Biochemist: The target is a calcium-binding protein from Cupriavidus, possibly just one domain of it: MAKRRIDSKREQRISMEIVVDAYTEEECAMAWYCHLEETLSFPFEARVRQTLAASPLRVSEQVCVTGLAHDQLCRFAIFVRAQHNQRDLVVPLAQLVPLRANQSTRLAVSDWHYWCDQGYSF

The starting binder is a nanobody, numbered sequentially along its chain: QVQLQESGGGLVQAGGSLRLSCAASGSIFGIYYSGWYRQAPGKQRELLASIKVGGSTYYADSVKDRFTISRDNAKNTVYLQINSLKPEDTAVYYCNSLITLEEGTPGDYWGQGTQVTVSS

Modelled complex:
Amino acid sequence: MAKRRIDSKREQRISMEIVVDAYTEEECAMAWYCHLEETLSFPFEARVRQTLAASPLRVSEQVCVTGLAHDQLCRFAIFVRAQHNQRDLVVPLAQLVPLRANQSTRLAVSDWHYWCDQGYSF
Amino acid sequence: QVQLQESGGGLVQAGGSLRLSCAASGSIFGIYYSGWYRQAPGKQRELLASIKVGGSTYYADSVKDRFTISRDNAKNTVYLQINSLKPEDTAVYYCNSLITLEEGTPGDYWGQGTQVTVSS
């Protein structure tokens, strides 16, 4: 499978800081979950960047991200709790881009987008 | 309520093939992920293959090149084609899906399993 453009700084950050010492898919998923739990500052506003058939959100909609979803969902993706039009939703973090979030949050989500867009798996 | 039902298991000779099906029924908005697992007696459950809503697939090294996952979104059904079966493949095969209901919250659902027995 062809990968998208390699970003050497992101690759090094992911391998050396996020999934360091993760040797199985389960360890990798936990490593991402723990990294995001430690790094994301909730709440933050986000915009939907892509439509997914299983998600009710559409591109350009805005949500307030209030926390990570339960870690049992992290076996194959990171999910977040989000509020949209007074509804509480659980949606993939990959679907969202932060607005007016602190720099650590923006970077962490950007690294997660890169992981997903490269087709890496847990 | 959502239910997952596996079918297609059975007894097969070594070198044979089976096609497993997992049909999801109920009020389903969408499916984020479907995966096939197996568990032999006294062993831990292991992930064999998965398919995500965008179509990307994963295969465990132990079954790569022998197993193929696919899905039919119109039928909310995921399939596992299992070829070149070995006695070591004998196990109960389980379907797992992460499914969004109409209220927008995904749930993690498991089928009851289908037995695959491979004789030498």

Where does it sit?

Structural biologist: On a surface that includes the target's A54–P56 loop, another loop carrying R75 and F76, strand residues F79, V90 and P92, and E25 in a helix. The structures and binding effects here are all a model's predictions, plausible guesses rather than measurements.

Biochemist: What does Y32→I in the binder's CDR1 do?

Structural biologist: Predicted affinity falls sharply. The tyrosine rests against the target's A54, S55, F79 and P92, while the isoleucine candidate has no reliable docked position. A short, branched side chain probably cannot span that patch as the flat ring does.

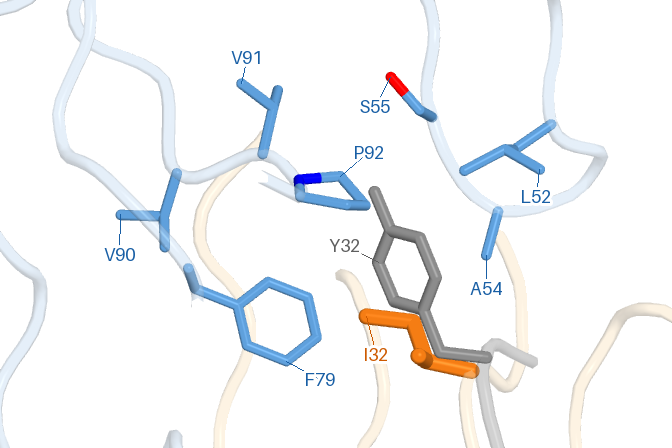
Y32→I near target A54, S55, F79 and P92, with the old side chain gray, the new one orange and target residues blue. Throughout, dashed lines are the polar contacts of just the one model drawn; a bond that most other predictions lack is treated as absent in the text.

Biochemist: And G30→N, in the same loop?

Structural biologist: It ranks far worse. The glycine only grazes the target's A54, yet with asparagine the model cannot place the binder confidently. The loop may need glycine's small size or backbone freedom, though the contacts don't settle that.

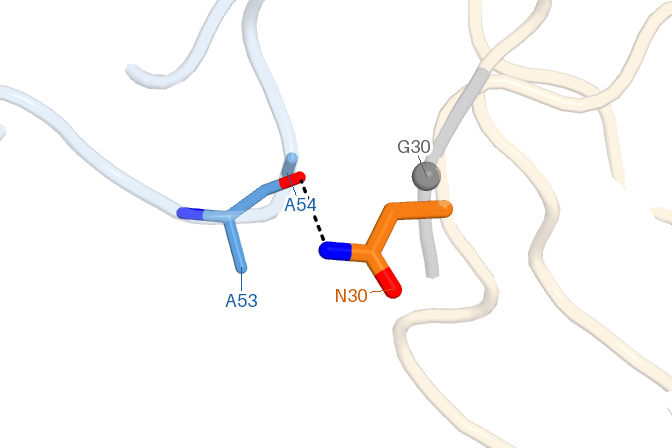
G30→N beside target A53 and A54.

Biochemist: How does Y32→L fare?

Structural biologist: The calculation strongly disfavors it. Tyrosine's contacts with the target's A54, S55, F79 and P92 give way to an uncertain complex. Leucine branches farther out than isoleucine, but hydrophobicity alone seems insufficient.

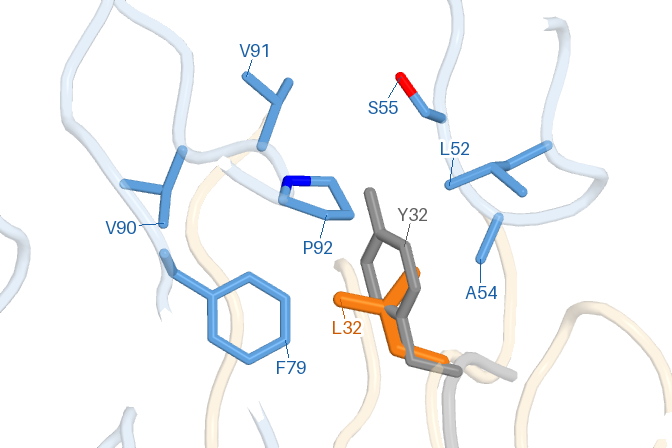
Y32→L with target A54, S55, F79 and P92.

Biochemist: What about D108→T in CDR3?

Structural biologist: It ranks about the same, so the parent sequence stays. Aspartate forms a salt bridge with the target's R75, whereas threonine just brushes the target's L73. That ion pair apparently adds little, perhaps because water competes for both charges.

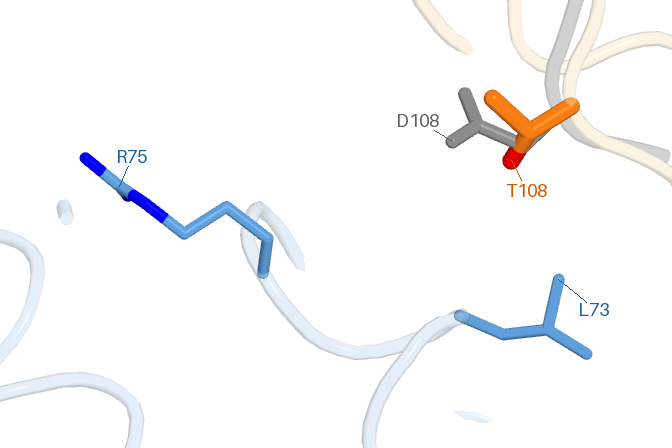
D108→T near target L73 and R75.

Biochemist: Suppose the change is Y32→N.

Structural biologist: That candidate is expected to be a weaker binder. Asparagine keeps the target's A54 and F79 but loses S55 and P92, while the binder's S50 comes against target F76. The smaller side chain covers less of the patch, although the contacts don't explain why it costs less than leucine or isoleucine.

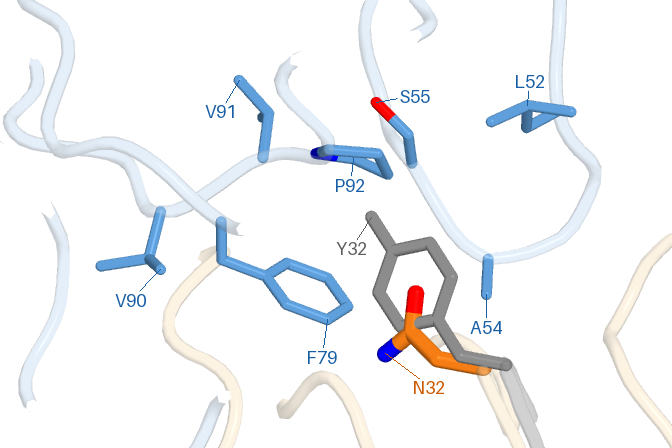
Y32→N among target A54, S55, F79 and P92.

Biochemist: And N96→D, at the base of CDR3?

Structural biologist: Predicted affinity is essentially unchanged. A hydrogen bond to the target's R75 becomes a salt bridge. The added attraction may be offset by the cost of stripping water from a carboxylate, and the change is not kept.

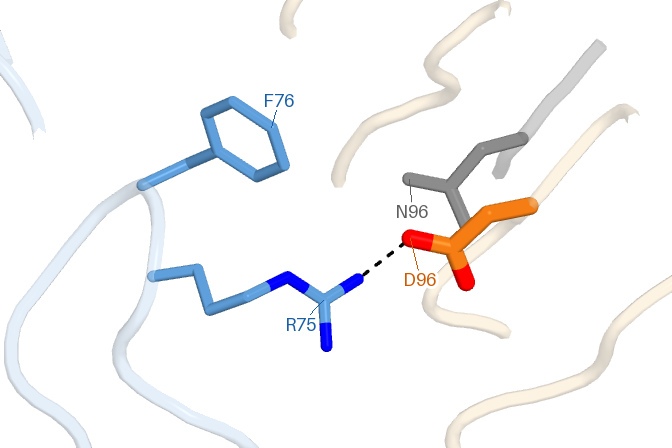
N96→D near target R75 and F76.

Biochemist: What comes of F29→L in CDR1?

Structural biologist: The ranking holds level. Phenylalanine lies along the target's A54, S55 and P56, and leucine retains A54 and P56. Nonpolar contact seems enough here, with or without a ring. The starting sequence remains the parent.

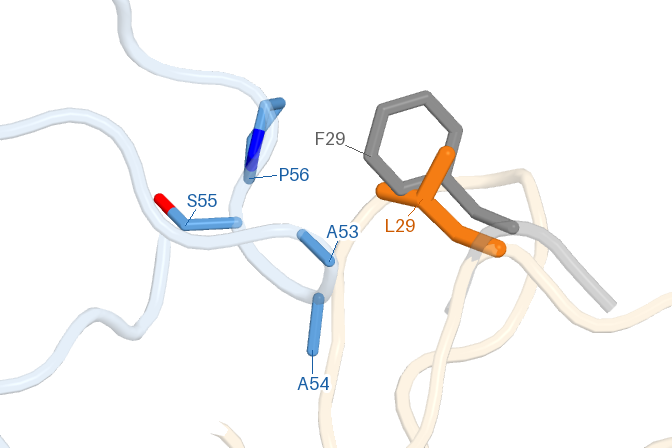
F29→L along target A54, S55 and P56.

Biochemist: How about S50→R in CDR2?

Structural biologist: Predicted affinity rises, and this becomes the parent sequence. Serine makes no consistent contact, but arginine reaches the target's F76. Its long chain and flat, charged tip suit an aromatic neighbor, so the gain plausibly comes from covering that ring.

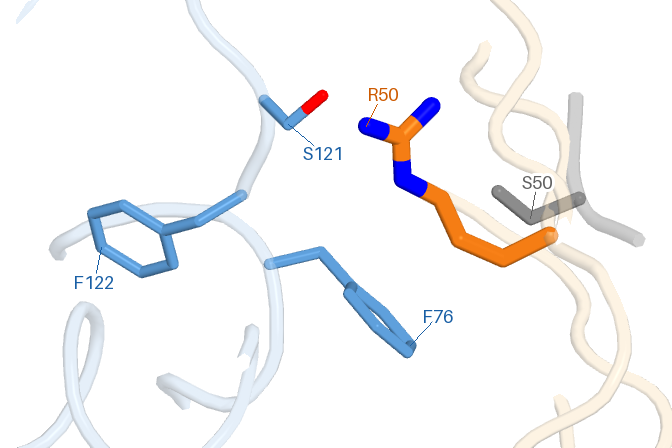
S50→R with target F76, S121 and F122.

Biochemist: With R50 in place, what does Y32→L do?

Structural biologist: It ranks far worse than the new parent. Leucine does touch the target's A54, F79 and P92 this time, and the binder's Y33 picks up target F79, but the contact with target S55 is gone. So modest a difference hardly explains the drop; perhaps the fit of the ring matters more than which residues it touches.

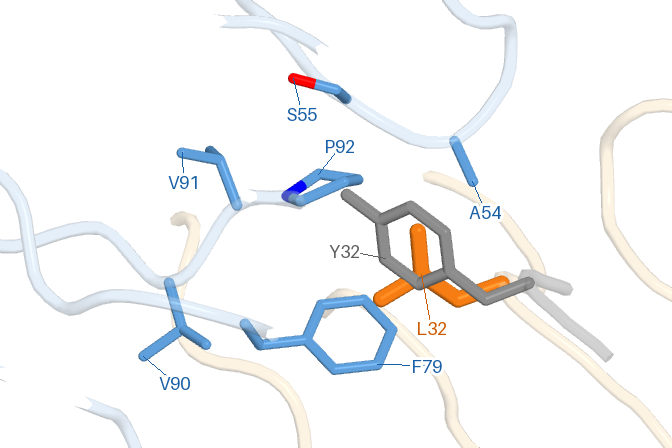
Y32→L near target A54, S55, F79 and P92.

Biochemist: And P106→A in CDR3?

Structural biologist: The calculation favors it, so it joins R50 in the parent sequence. Both proline and alanine lean on the target's V90, and the differences lie elsewhere. The binder's Y32 now hydrogen-bonds to the V90 backbone, its G104 makes a backbone-to-backbone hydrogen bond with the same residue, and its Y33 meets target F79. Removing proline's constraint may let CDR3 settle against the strand.

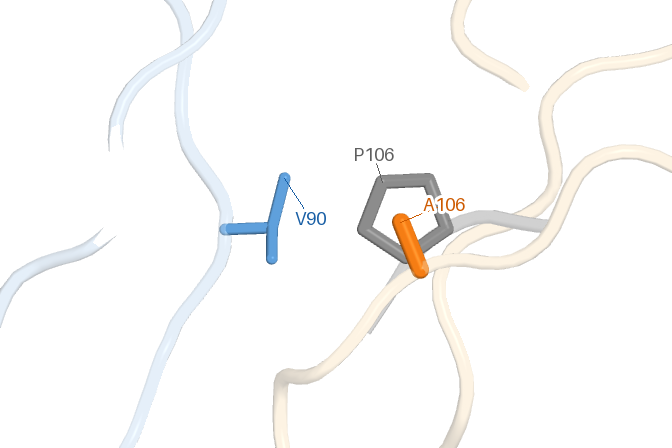
P106→A beside target V90.

Biochemist: What happens with A106→D?

Structural biologist: It is expected to be a much weaker binder. The contact with target V90 disappears and the nanobody docks differently. Aspartate now forms salt bridges with the target's R10 and R13, touches K9, and makes a backbone hydrogen bond with D7, whose like charge is close by. A carboxylate probably suits valine poorly, and ion pairs in another binding mode do not compensate.

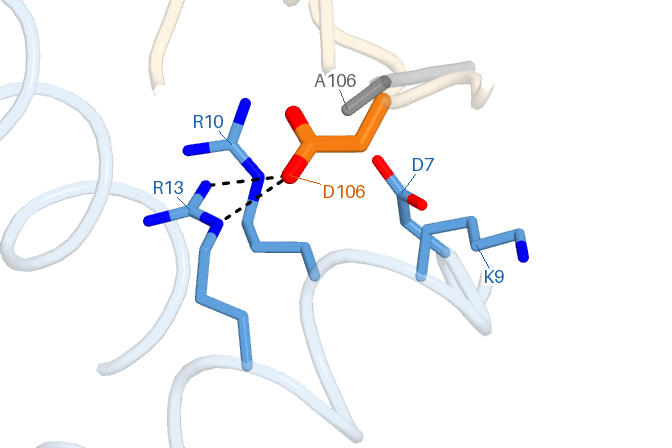
A106→D near target D7, K9, R10 and R13, with the old binder laid onto the new pose.

Biochemist: What about Y32→K?

Structural biologist: Predicted affinity drops steeply, and no dependable complex emerges. In this parent, tyrosine both covers the target's A54, S55, F79 and P92 and bonds to the V90 backbone. Lysine has length, but would bring a charge and no ring to a largely nonpolar patch.

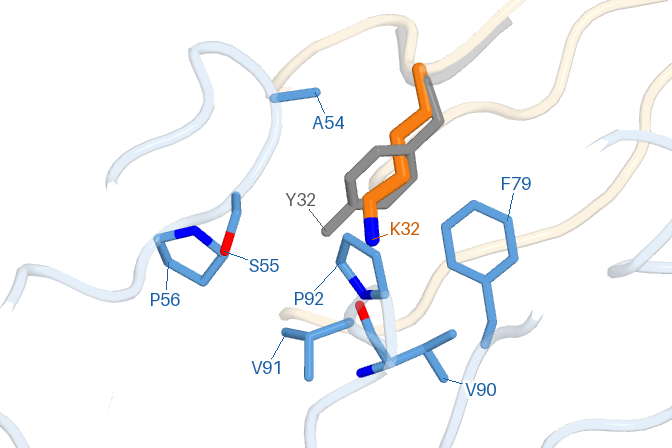
Y32→K laid onto the earlier design's pose, near target A54, S55, F79, V90 and P92.

Biochemist: And E103→N in CDR3?

Structural biologist: The calculation is about indifferent, and the parent sequence stands. A backbone hydrogen bond with the target's R87 gives way to glancing contacts with R87, D88 and L89. Neither that bond nor the negative charge appears essential.

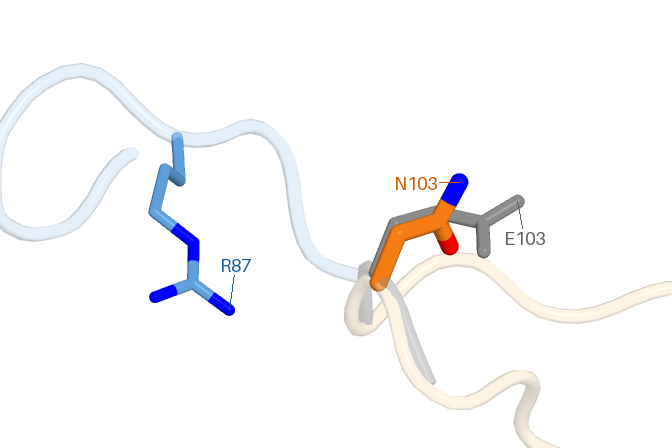
E103→N next to target R87.

Biochemist: How does Y32→R come out?

Structural biologist: Strongly disfavored by the calculation. The model finds no convincing arrangement to replace tyrosine's packing and its bond to the target's V90 backbone. Arginine has a flat end and can donate hydrogen bonds, but its charge and flexibility presumably make it a poor substitute.

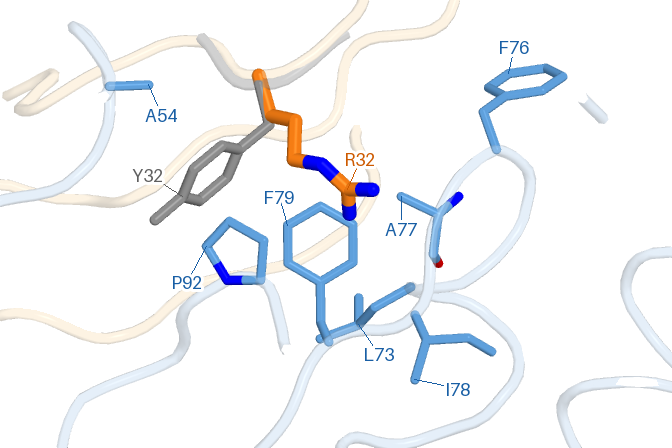
Y32→R laid onto the earlier design's pose, with target A54, L73, F76, F79 and P92.

Biochemist: And Y58→R in CDR2?

Structural biologist: It ranks better and is kept. Tyrosine lies against the target's E25; arginine preserves that contact and adds a salt bridge. Meanwhile the binder's D108 gains contact with target L73, and its K52 loses a hydrogen bond to the backbone of target F122. Matching the charge of the acidic helix is the likeliest reason for the gain.

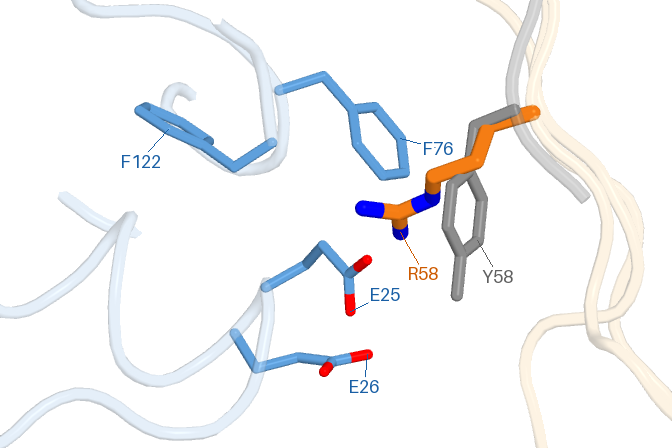
Y58→R with target E25, E26, F76 and F122.

Biochemist: Which design is best overall?

Structural biologist: The one with S50→R + P106→A + Y58→R. It ranks far better than the start, and its interface is predicted with confidence.

Its sequence is: QVQLQESGGGLVQAGGSLRLSCAASGSIFGIYYSGWYRQAPGKQRELLARIKVGGSTRYADSVKDRFTISRDNAKNTVYLQINSLKPEDTAVYYCNSLITLEEGTAGDYWGQGTQVTVSS

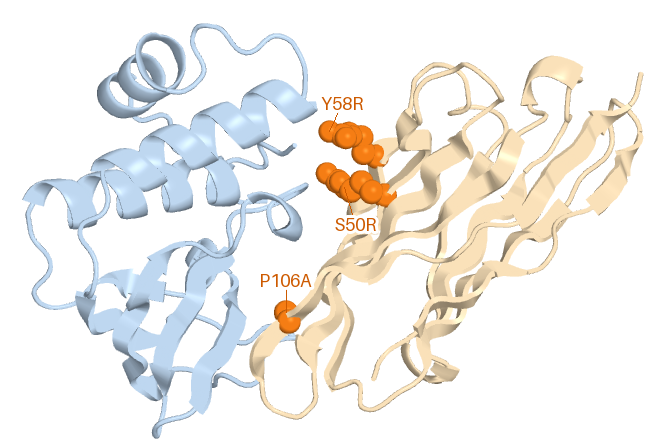
The final complex, with the target pale blue, the binder pale orange and side chains that differ from the start as orange spheres.

Biochemist: So what does this target want from a binder?

Structural biologist: The predictions favor tyrosine at binder position 32, bridging the target's A54–S55 loop, F79 and P92 and bonding to the V90 backbone. They favor a well-covered target F76, here met by the binder's Y33, L47, K52 and a long arginine at 50. They also favor arginine at 58 opposite target E25, and a small nonpolar alanine at 106, with the binder's G104 backbone paired to target V90.

There is more latitude at binder position 29, where leucine serves, and at 96, 103 and 108, where adding or removing a negative charge makes little predicted difference. The changes to avoid are aliphatic, small polar or positively charged replacements for the binder's Y32, asparagine in place of its G30, and aspartate at 106.